Q: The target is a DUF4189 domain-containing protein from Nocardia: MGFLSKAAMSLVVSAAALTSVGMGTAAAEPGPDGYWGAIAVGAFSDFTSYGSAWNYPDRASAEQAALAECGYRGCEVLASWANGCGAVAMSEDKMRFHGGTGVTRPEAERAALDKLAAVKPPLPFPFTGSSSPERGVIKESVCTD

The starting design is a 64-residue minibinder: QYYFSYDVRVDAPRGSHKFSLRLPAPDPATATPAELRAFLRRARRRMREAERAALRYYREHYAQ

The two are predicted to dock like this:
């Protein structure tokens, strides 16, 4: 059994052909507060689903699109923002997810990691002083134009 | 504990979908051939489910 180690396979399908249906161009216009984005996550026992949306005219449309992209009843929006970036971080044990936002991608990612660290359970006695920061992993980051 | 990981990602002009599969995998040092075959069948099934979901998402965004 030559493949008894950890294995990973990724498939990326990019949209190579765009239809000329005019309805899509109206959804690309900014709203009164600029472009909106959102990220939704559904965490399940042996898989996680992520849905992202950007360049929508308002928060509600961005959030609804992100939930639709995520595609499961258990999906929840973890970040929504205008004119900037959002990110999602996952805990080391893969059981917790937190979002963050910021003007730039590094700021949004830091915010997500900081949120994750802020809800870390306290260390049991007899540990004193500060606990080690939880090392989170960024799983999604998205910016509007 | 060994894991089998499989990610499927579809990117569109204003959205994306990602499915991240992580399956506990048998320990290669102790697994029997039957356990490995059963795991491979389950992993293949779960990968096909993820691929079908991603293709459905793609069709829904570019249906004609």
């Amino acid at each position: 059994m030559g493949f008894l180690s950890k294995a990973a396979m990724s498939l990326v399908v990019s949209a190579a052909a765009l239809t000329s249906v005019g309805m899509g161009t109206a959804a690309a216009e900014p709203g009164p507060d600029g472009y909106w984005g959102a990220i939704a996550v559904g965490a399940f026992s042996d898989f996680t689903s992520y849905g992202s949306a950007w360049n929508y005219p308002d928060r509600a449309s961005a959030e609804q699109a992100a939930l639709a992209e995520c595609g499961y009843r258990g999906c929840e929006v973890l970040a929504s923002w205008a004119n900037g970036c959002g990110a999602v971080a996952m805990s080391e044990d893969k059981m917790r997810f937190h979002g963050g936002t910021g003007v730039t991608r590094p700021e949004a990612e830091r915010a997500a990691l900081d949120k994750l660290a802020a809800v870390k359970p306290p260390l049991p006695f007899p540990f004193t002083g500060s606990s080690s920061p939880e090392r989170g992993v960024i799983k999604e980051s998205v910016c509007t134009d | 504990q060994y894991y089998f990981s499989y990610d499927v990602r579809v990117d569109a002009p204003r959205g994306s979908h990602k499915f991240s599969l992580r399956l506990p995998a048998p320990d290669p040092a102790t697994a029997t051939p039957a356990e490995l075959r059963a795991f491979l069948r389950r992993a293949r099934r779960r990968m096909r489910e993820a691929e079908r979901a991603a293709l459905r998402y793609y069709r829904e965004h570019y249906a004609q």

Where do they meet?

A: The binder's second strand pairs with the target's D46–W54 stretch, and its first strand runs along target residues A7–A15. The loop between these strands lies by target W54–Y56, while the binder's helix reaches target D46 and E69. All structures and outcomes here are model predictions, plausible but untested by experiment.

Q: With that design as the template, what does V10I/F19N do?

A: Predicted binding is unchanged. In the first strand, V10 only grazes target V13, and isoleucine finds no lasting partner. In the second, F19 gives up packing against target F47, while asparagine hydrogen-bonds to target Y72, which may compensate.

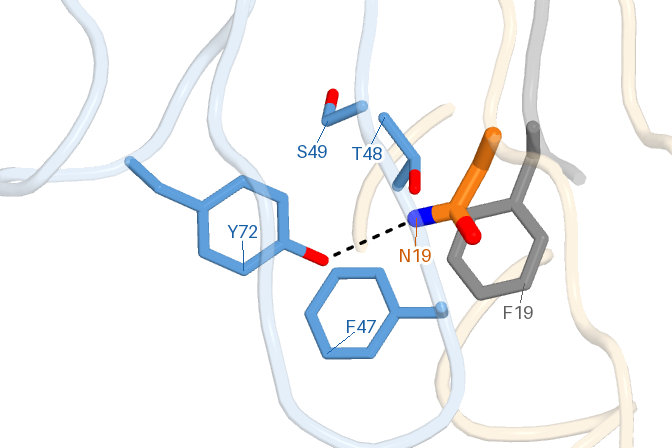
F19N beside target F47, T48, S49 and Y72, with the old side chain gray, the new one orange and target residues blue. The close-ups each come from a single predicted structure, whose polar contacts are dashed; the discussion ignores those that don't recur across predictions.

Q: And Y62F, near the end of the helix?

A: It makes no difference to predicted binding. The ring rests on target A17 instead of A15, and the hydroxyl appears dispensable.

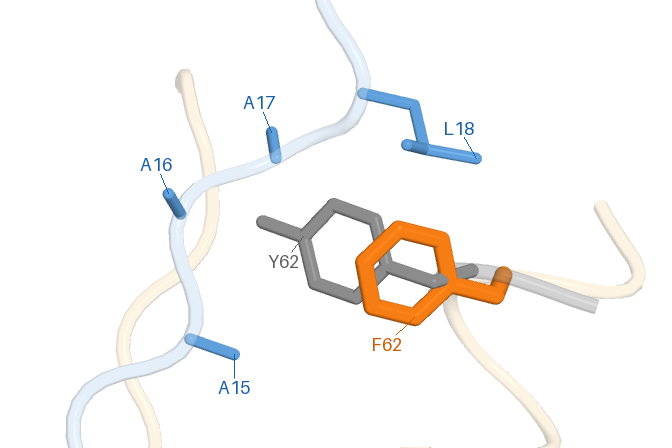
Y62F with target residues A15 to L18.

Q: What about S20K in the second strand?

A: Predicted binding holds steady. The backbone bond to target T48 survives, and lysine packs against target Y50 and K139. Bringing two positive charges together may cancel the benefit of that packing.

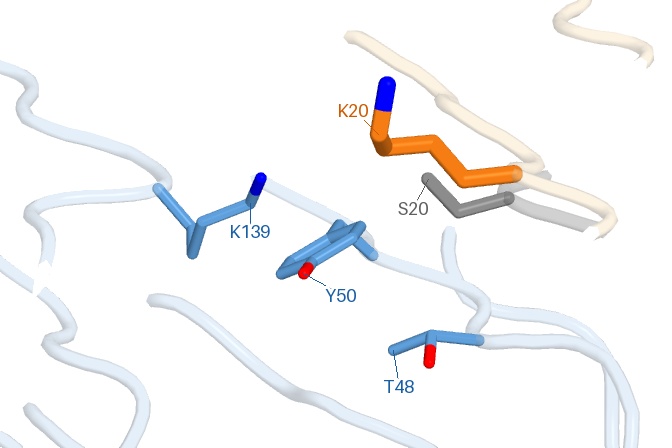
S20K with target T48, Y50 and K139.

Q: How does Y58K fare in the helix?

A: Predicted binding stays level. Tyrosine merely brushes target A15 and lysine merely brushes target L18, so little seems at stake.

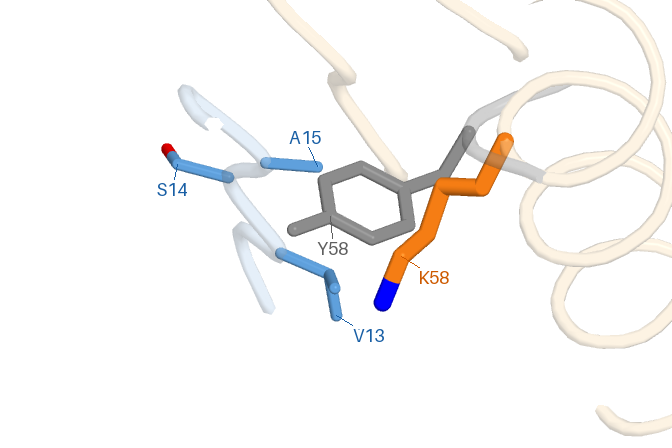
Y58K near target V13, S14 and A15.

Q: What happens with Q64W at the binder's tip?

A: There is no change in predicted binding. Neither side chain keeps hold of the target, although binder Y62 gains a hydrogen bond to target E69.

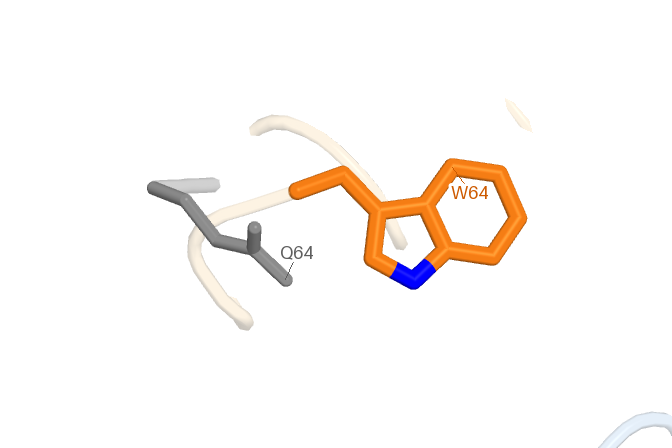
Q64W with the old binder overlaid on the new pose and no target residue close enough to draw.

Q: And S5E/R14M?

A: The pair leaves predicted binding unchanged. First-strand position 5 loses its backbone bonds to target A7 and M9. In the loop, methionine drops arginine's hydrogen bonds to the backbone of target A27 and N55, but still pairs with target W54 and packs on Y56. A positive charge at 14 seems optional.

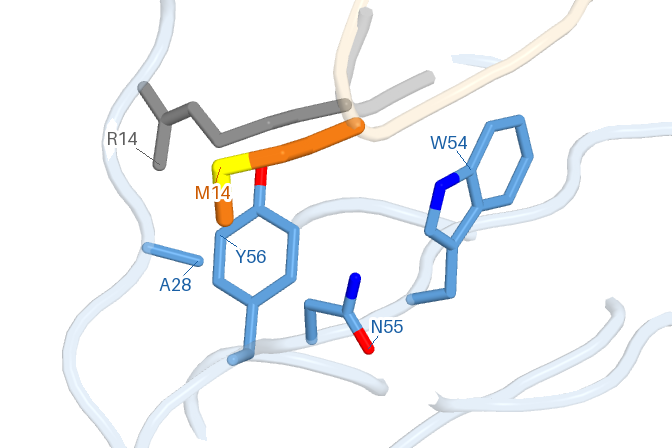
R14M with target A28, W54, N55 and Y56, the old binder overlaid on the new pose.

Q: What does L40V do in the helix?

A: Predicted binding is unaffected. Neither residue has a steady contact with the target, and new packing between binder F19 and target Y72 brings no evident benefit.

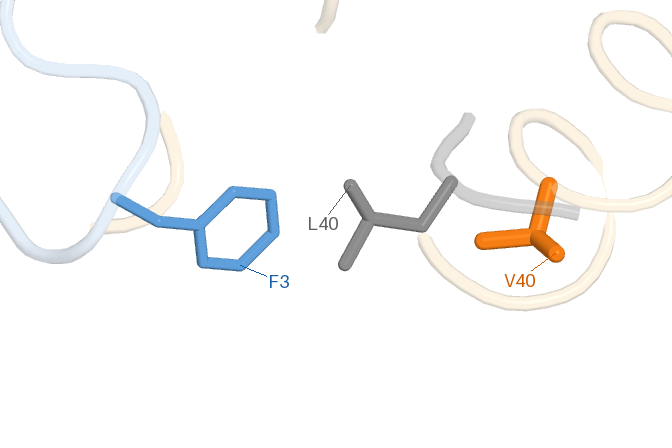
L40V near target F3.

Q: What about D11N in the first strand?

A: Predicted binding is about the same. The backbone bond to target A15 disappears, suggesting that this end of the pairing contributes little.

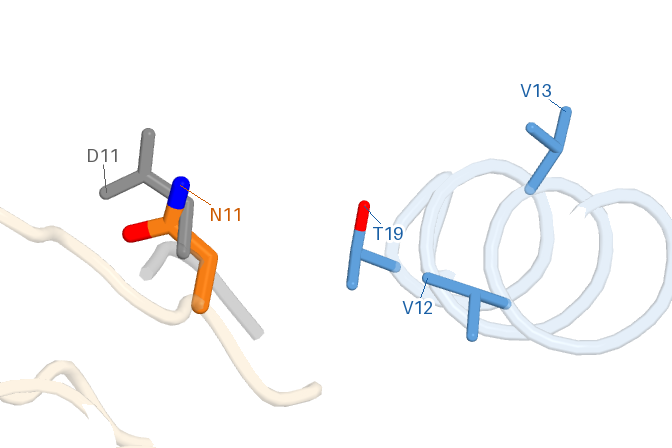
D11N with target V12, V13 and T19.

Q: And R14E in the loop?

A: Predicted binding is greatly reduced. Arginine lies against target A27, A28, N55 and Y56 and donates hydrogen bonds to backbone oxygens, whereas the mutant cannot be placed on the target with confidence. Since neutral methionine is tolerated, the likely problem is a negative charge facing those oxygens.

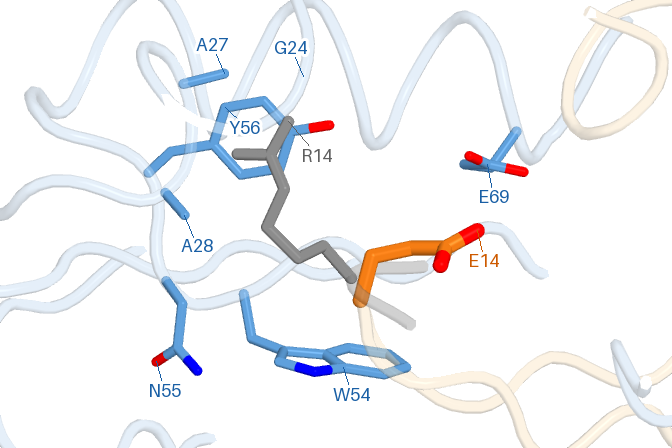
R14E overlaid on the earlier pose, among target residues including A27, A28, W54, N55 and Y56.

Q: How does V10L/R22I fare?

A: No shift appears in predicted binding. Leucine at 10 has no stable target contact. In the second strand, isoleucine removes a positive charge beside target K94 and packs on M90 and K94, but the backbone bond to target D46 is lost. These effects may offset each other.

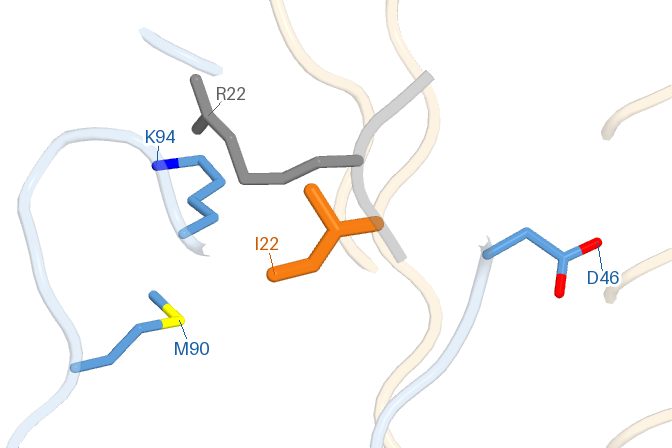
R22I with target D46, M90 and K94.

Q: What about R14K/K18H?

A: Predicted binding is maintained. Lysine at 14 preserves much of arginine's role, bonding to the backbone of target A27 and W54 and packing on N55 and Y56. In the second strand, histidine at 18 stays against target Y50 and replaces the salt bridge to target E140 with a hydrogen bond.

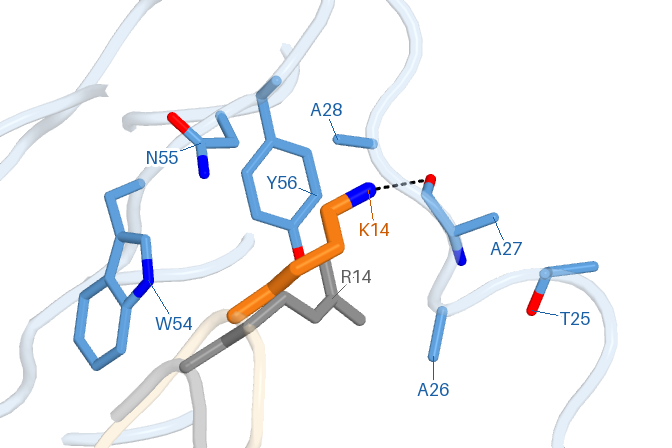
R14K with target T25 to A28 and W54 to Y56.

Q: And S5R/E60R?

A: Predicted binding is improved, and this mutant becomes the template. Helix residue E60 has no steady target contact, but arginine there forms a salt bridge with target E69. R5 loses serine's backbone bonds and only skims target S10 and L11, while binder D7 and R9 gain backbone bonds to target V13 and A15. The charge reversal near E69 is a plausible cause, though neither mutation is tested alone.

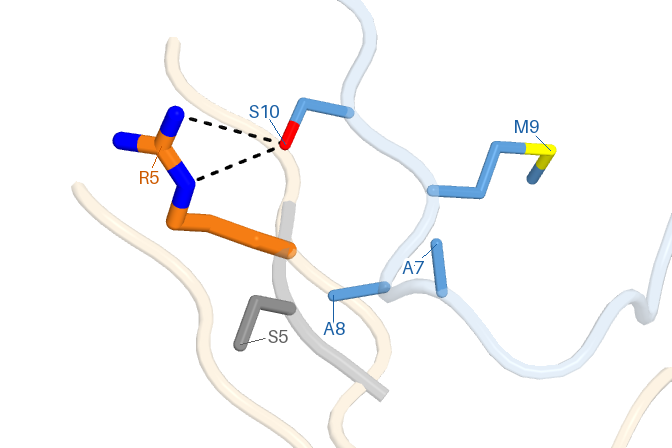
S5R with target A7, A8, M9 and S10.

Q: What does R22M/R46Y do to this template?

A: It sharply reduces predicted binding, and no reliable pose emerges. In the template, both arginines engage target D46: R22 through its backbone, and helix residue R46 through a salt bridge. Because isoleucine is tolerated at 22, suspicion falls on losing the salt bridge, but the two mutations are not separated.

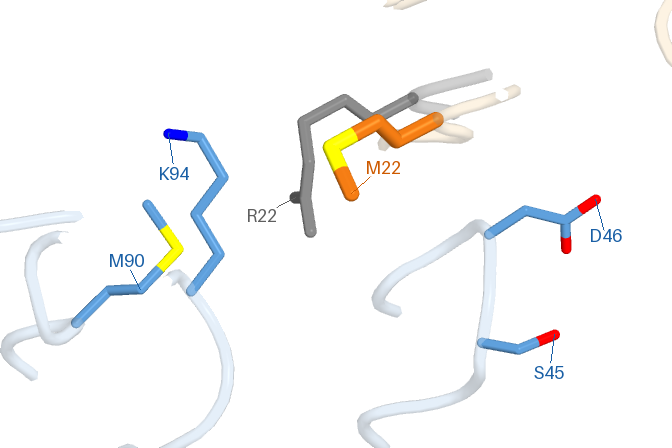
R22M overlaid on the earlier pose, with target S45, D46, M90 and K94.

Q: What about Y57Q in the helix?

A: This improves predicted binding and is carried forward. Both residues pack against target E69, but the hydrogen bond moves from the backbone of target G71 to that of A68. The slimmer, flexible amide may fit better against the end of this target helix. The gain comes despite losing the recently added first-strand bonds to target V13 and A15.

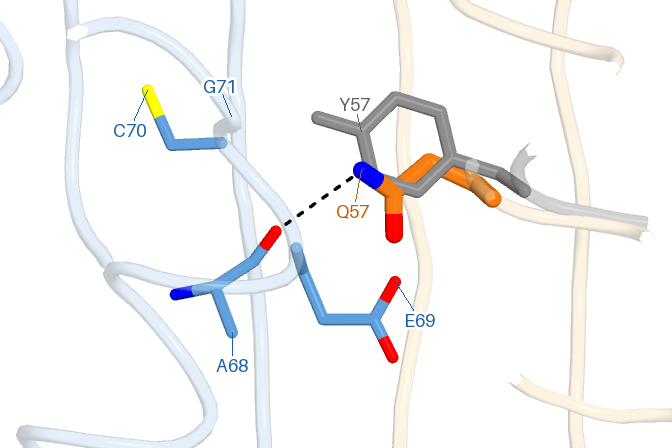
Y57Q with target A68, E69, C70 and G71.

Q: And K18H on its own?

A: Predicted binding is unchanged, although the pose shifts. Histidine loses the bond to the backbone of target K139, but keeps its contacts with Y50 and hydrogen-bonds to E140. A full salt bridge seems unnecessary here.

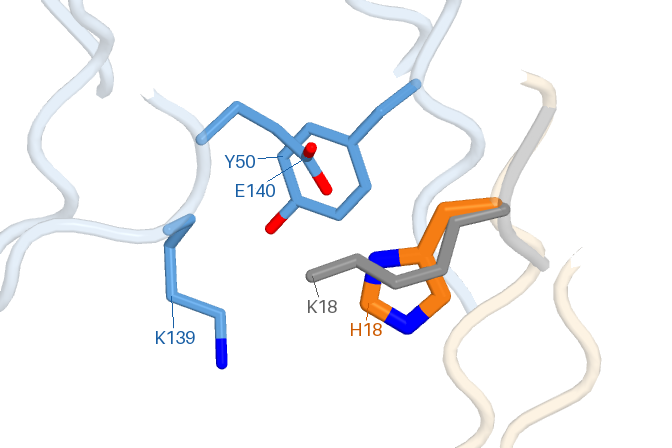
K18H with target Y50, K139 and E140.

Q: How does Y6K fare in the first strand?

A: Predicted binding does not move. In this template, neither tyrosine nor lysine makes a persistent contact with the target.

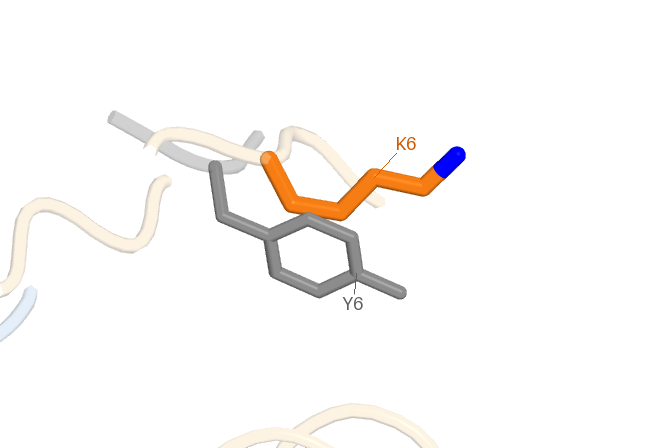
Y6K, with no target residue near enough to show.

Q: What about H17F/E49Y?

A: Predicted binding is improved, and both mutations join the template. In the second strand, phenylalanine packs on target E69, where histidine bonds to its backbone. In the helix, position 49 trades a hydrogen bond to target Y72 for packing on target F47. The pose shifts, and binder R60 also packs on E69. Added aromatic packing may explain the gain, but neither mutation can be credited alone.

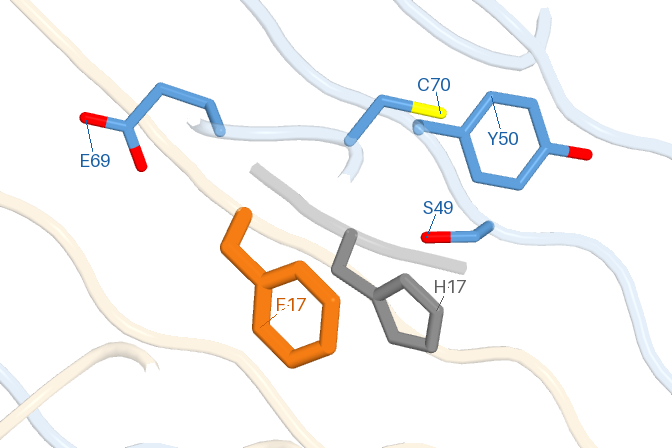
H17F with target S49, Y50, E69 and C70.

Q: Which design comes out best overall?

A: The one carrying S5R/H17F/E49Y/Y57Q/E60R. Its predicted binding is greatly improved over the start, and its interface is modelled with confidence.

Its sequence is: QYYFRYDVRVDAPRGSFKFSLRLPAPDPATATPAELRAFLRRARRRMRYAERAALRQYRRHYAQ

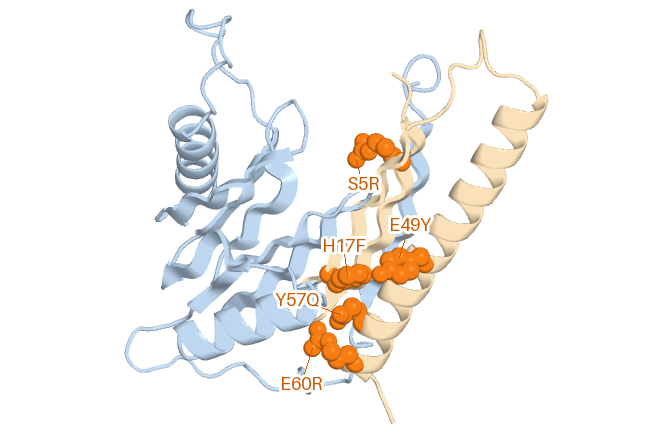
The final complex, with the target pale blue, the binder pale orange and side chains that differ from the start as orange spheres.

Q: What does this target want from a binder?

A: The predictions favor a strand paired along target D46–W54, here through the backbones of binder residues 14, 16, 18, 20 and 22, with side chains covering the patches alongside it.

All three improving mutants alter contacts around target E69. The favored arrangement surrounds it with phenylalanine at binder position 17, glutamine at 57, arginine at 60 and histidine at 61. Target F47 is covered by the binder's aromatic F19 and Y49, though asparagine is tolerated at 19. Target D46 is met by arginines at 42 and 46, and target E140 by arginine at 9 and lysine or histidine at 18. Position 14 accepts a long positive or neutral side chain against target Y56.

The predictions argue against glutamate at 14 and against the R22M/R46Y pair, which removes a salt bridge to target D46. The substitutions tried at binder positions 6, 10, 11, 40, 58, 62 and 64 offer no predicted gain.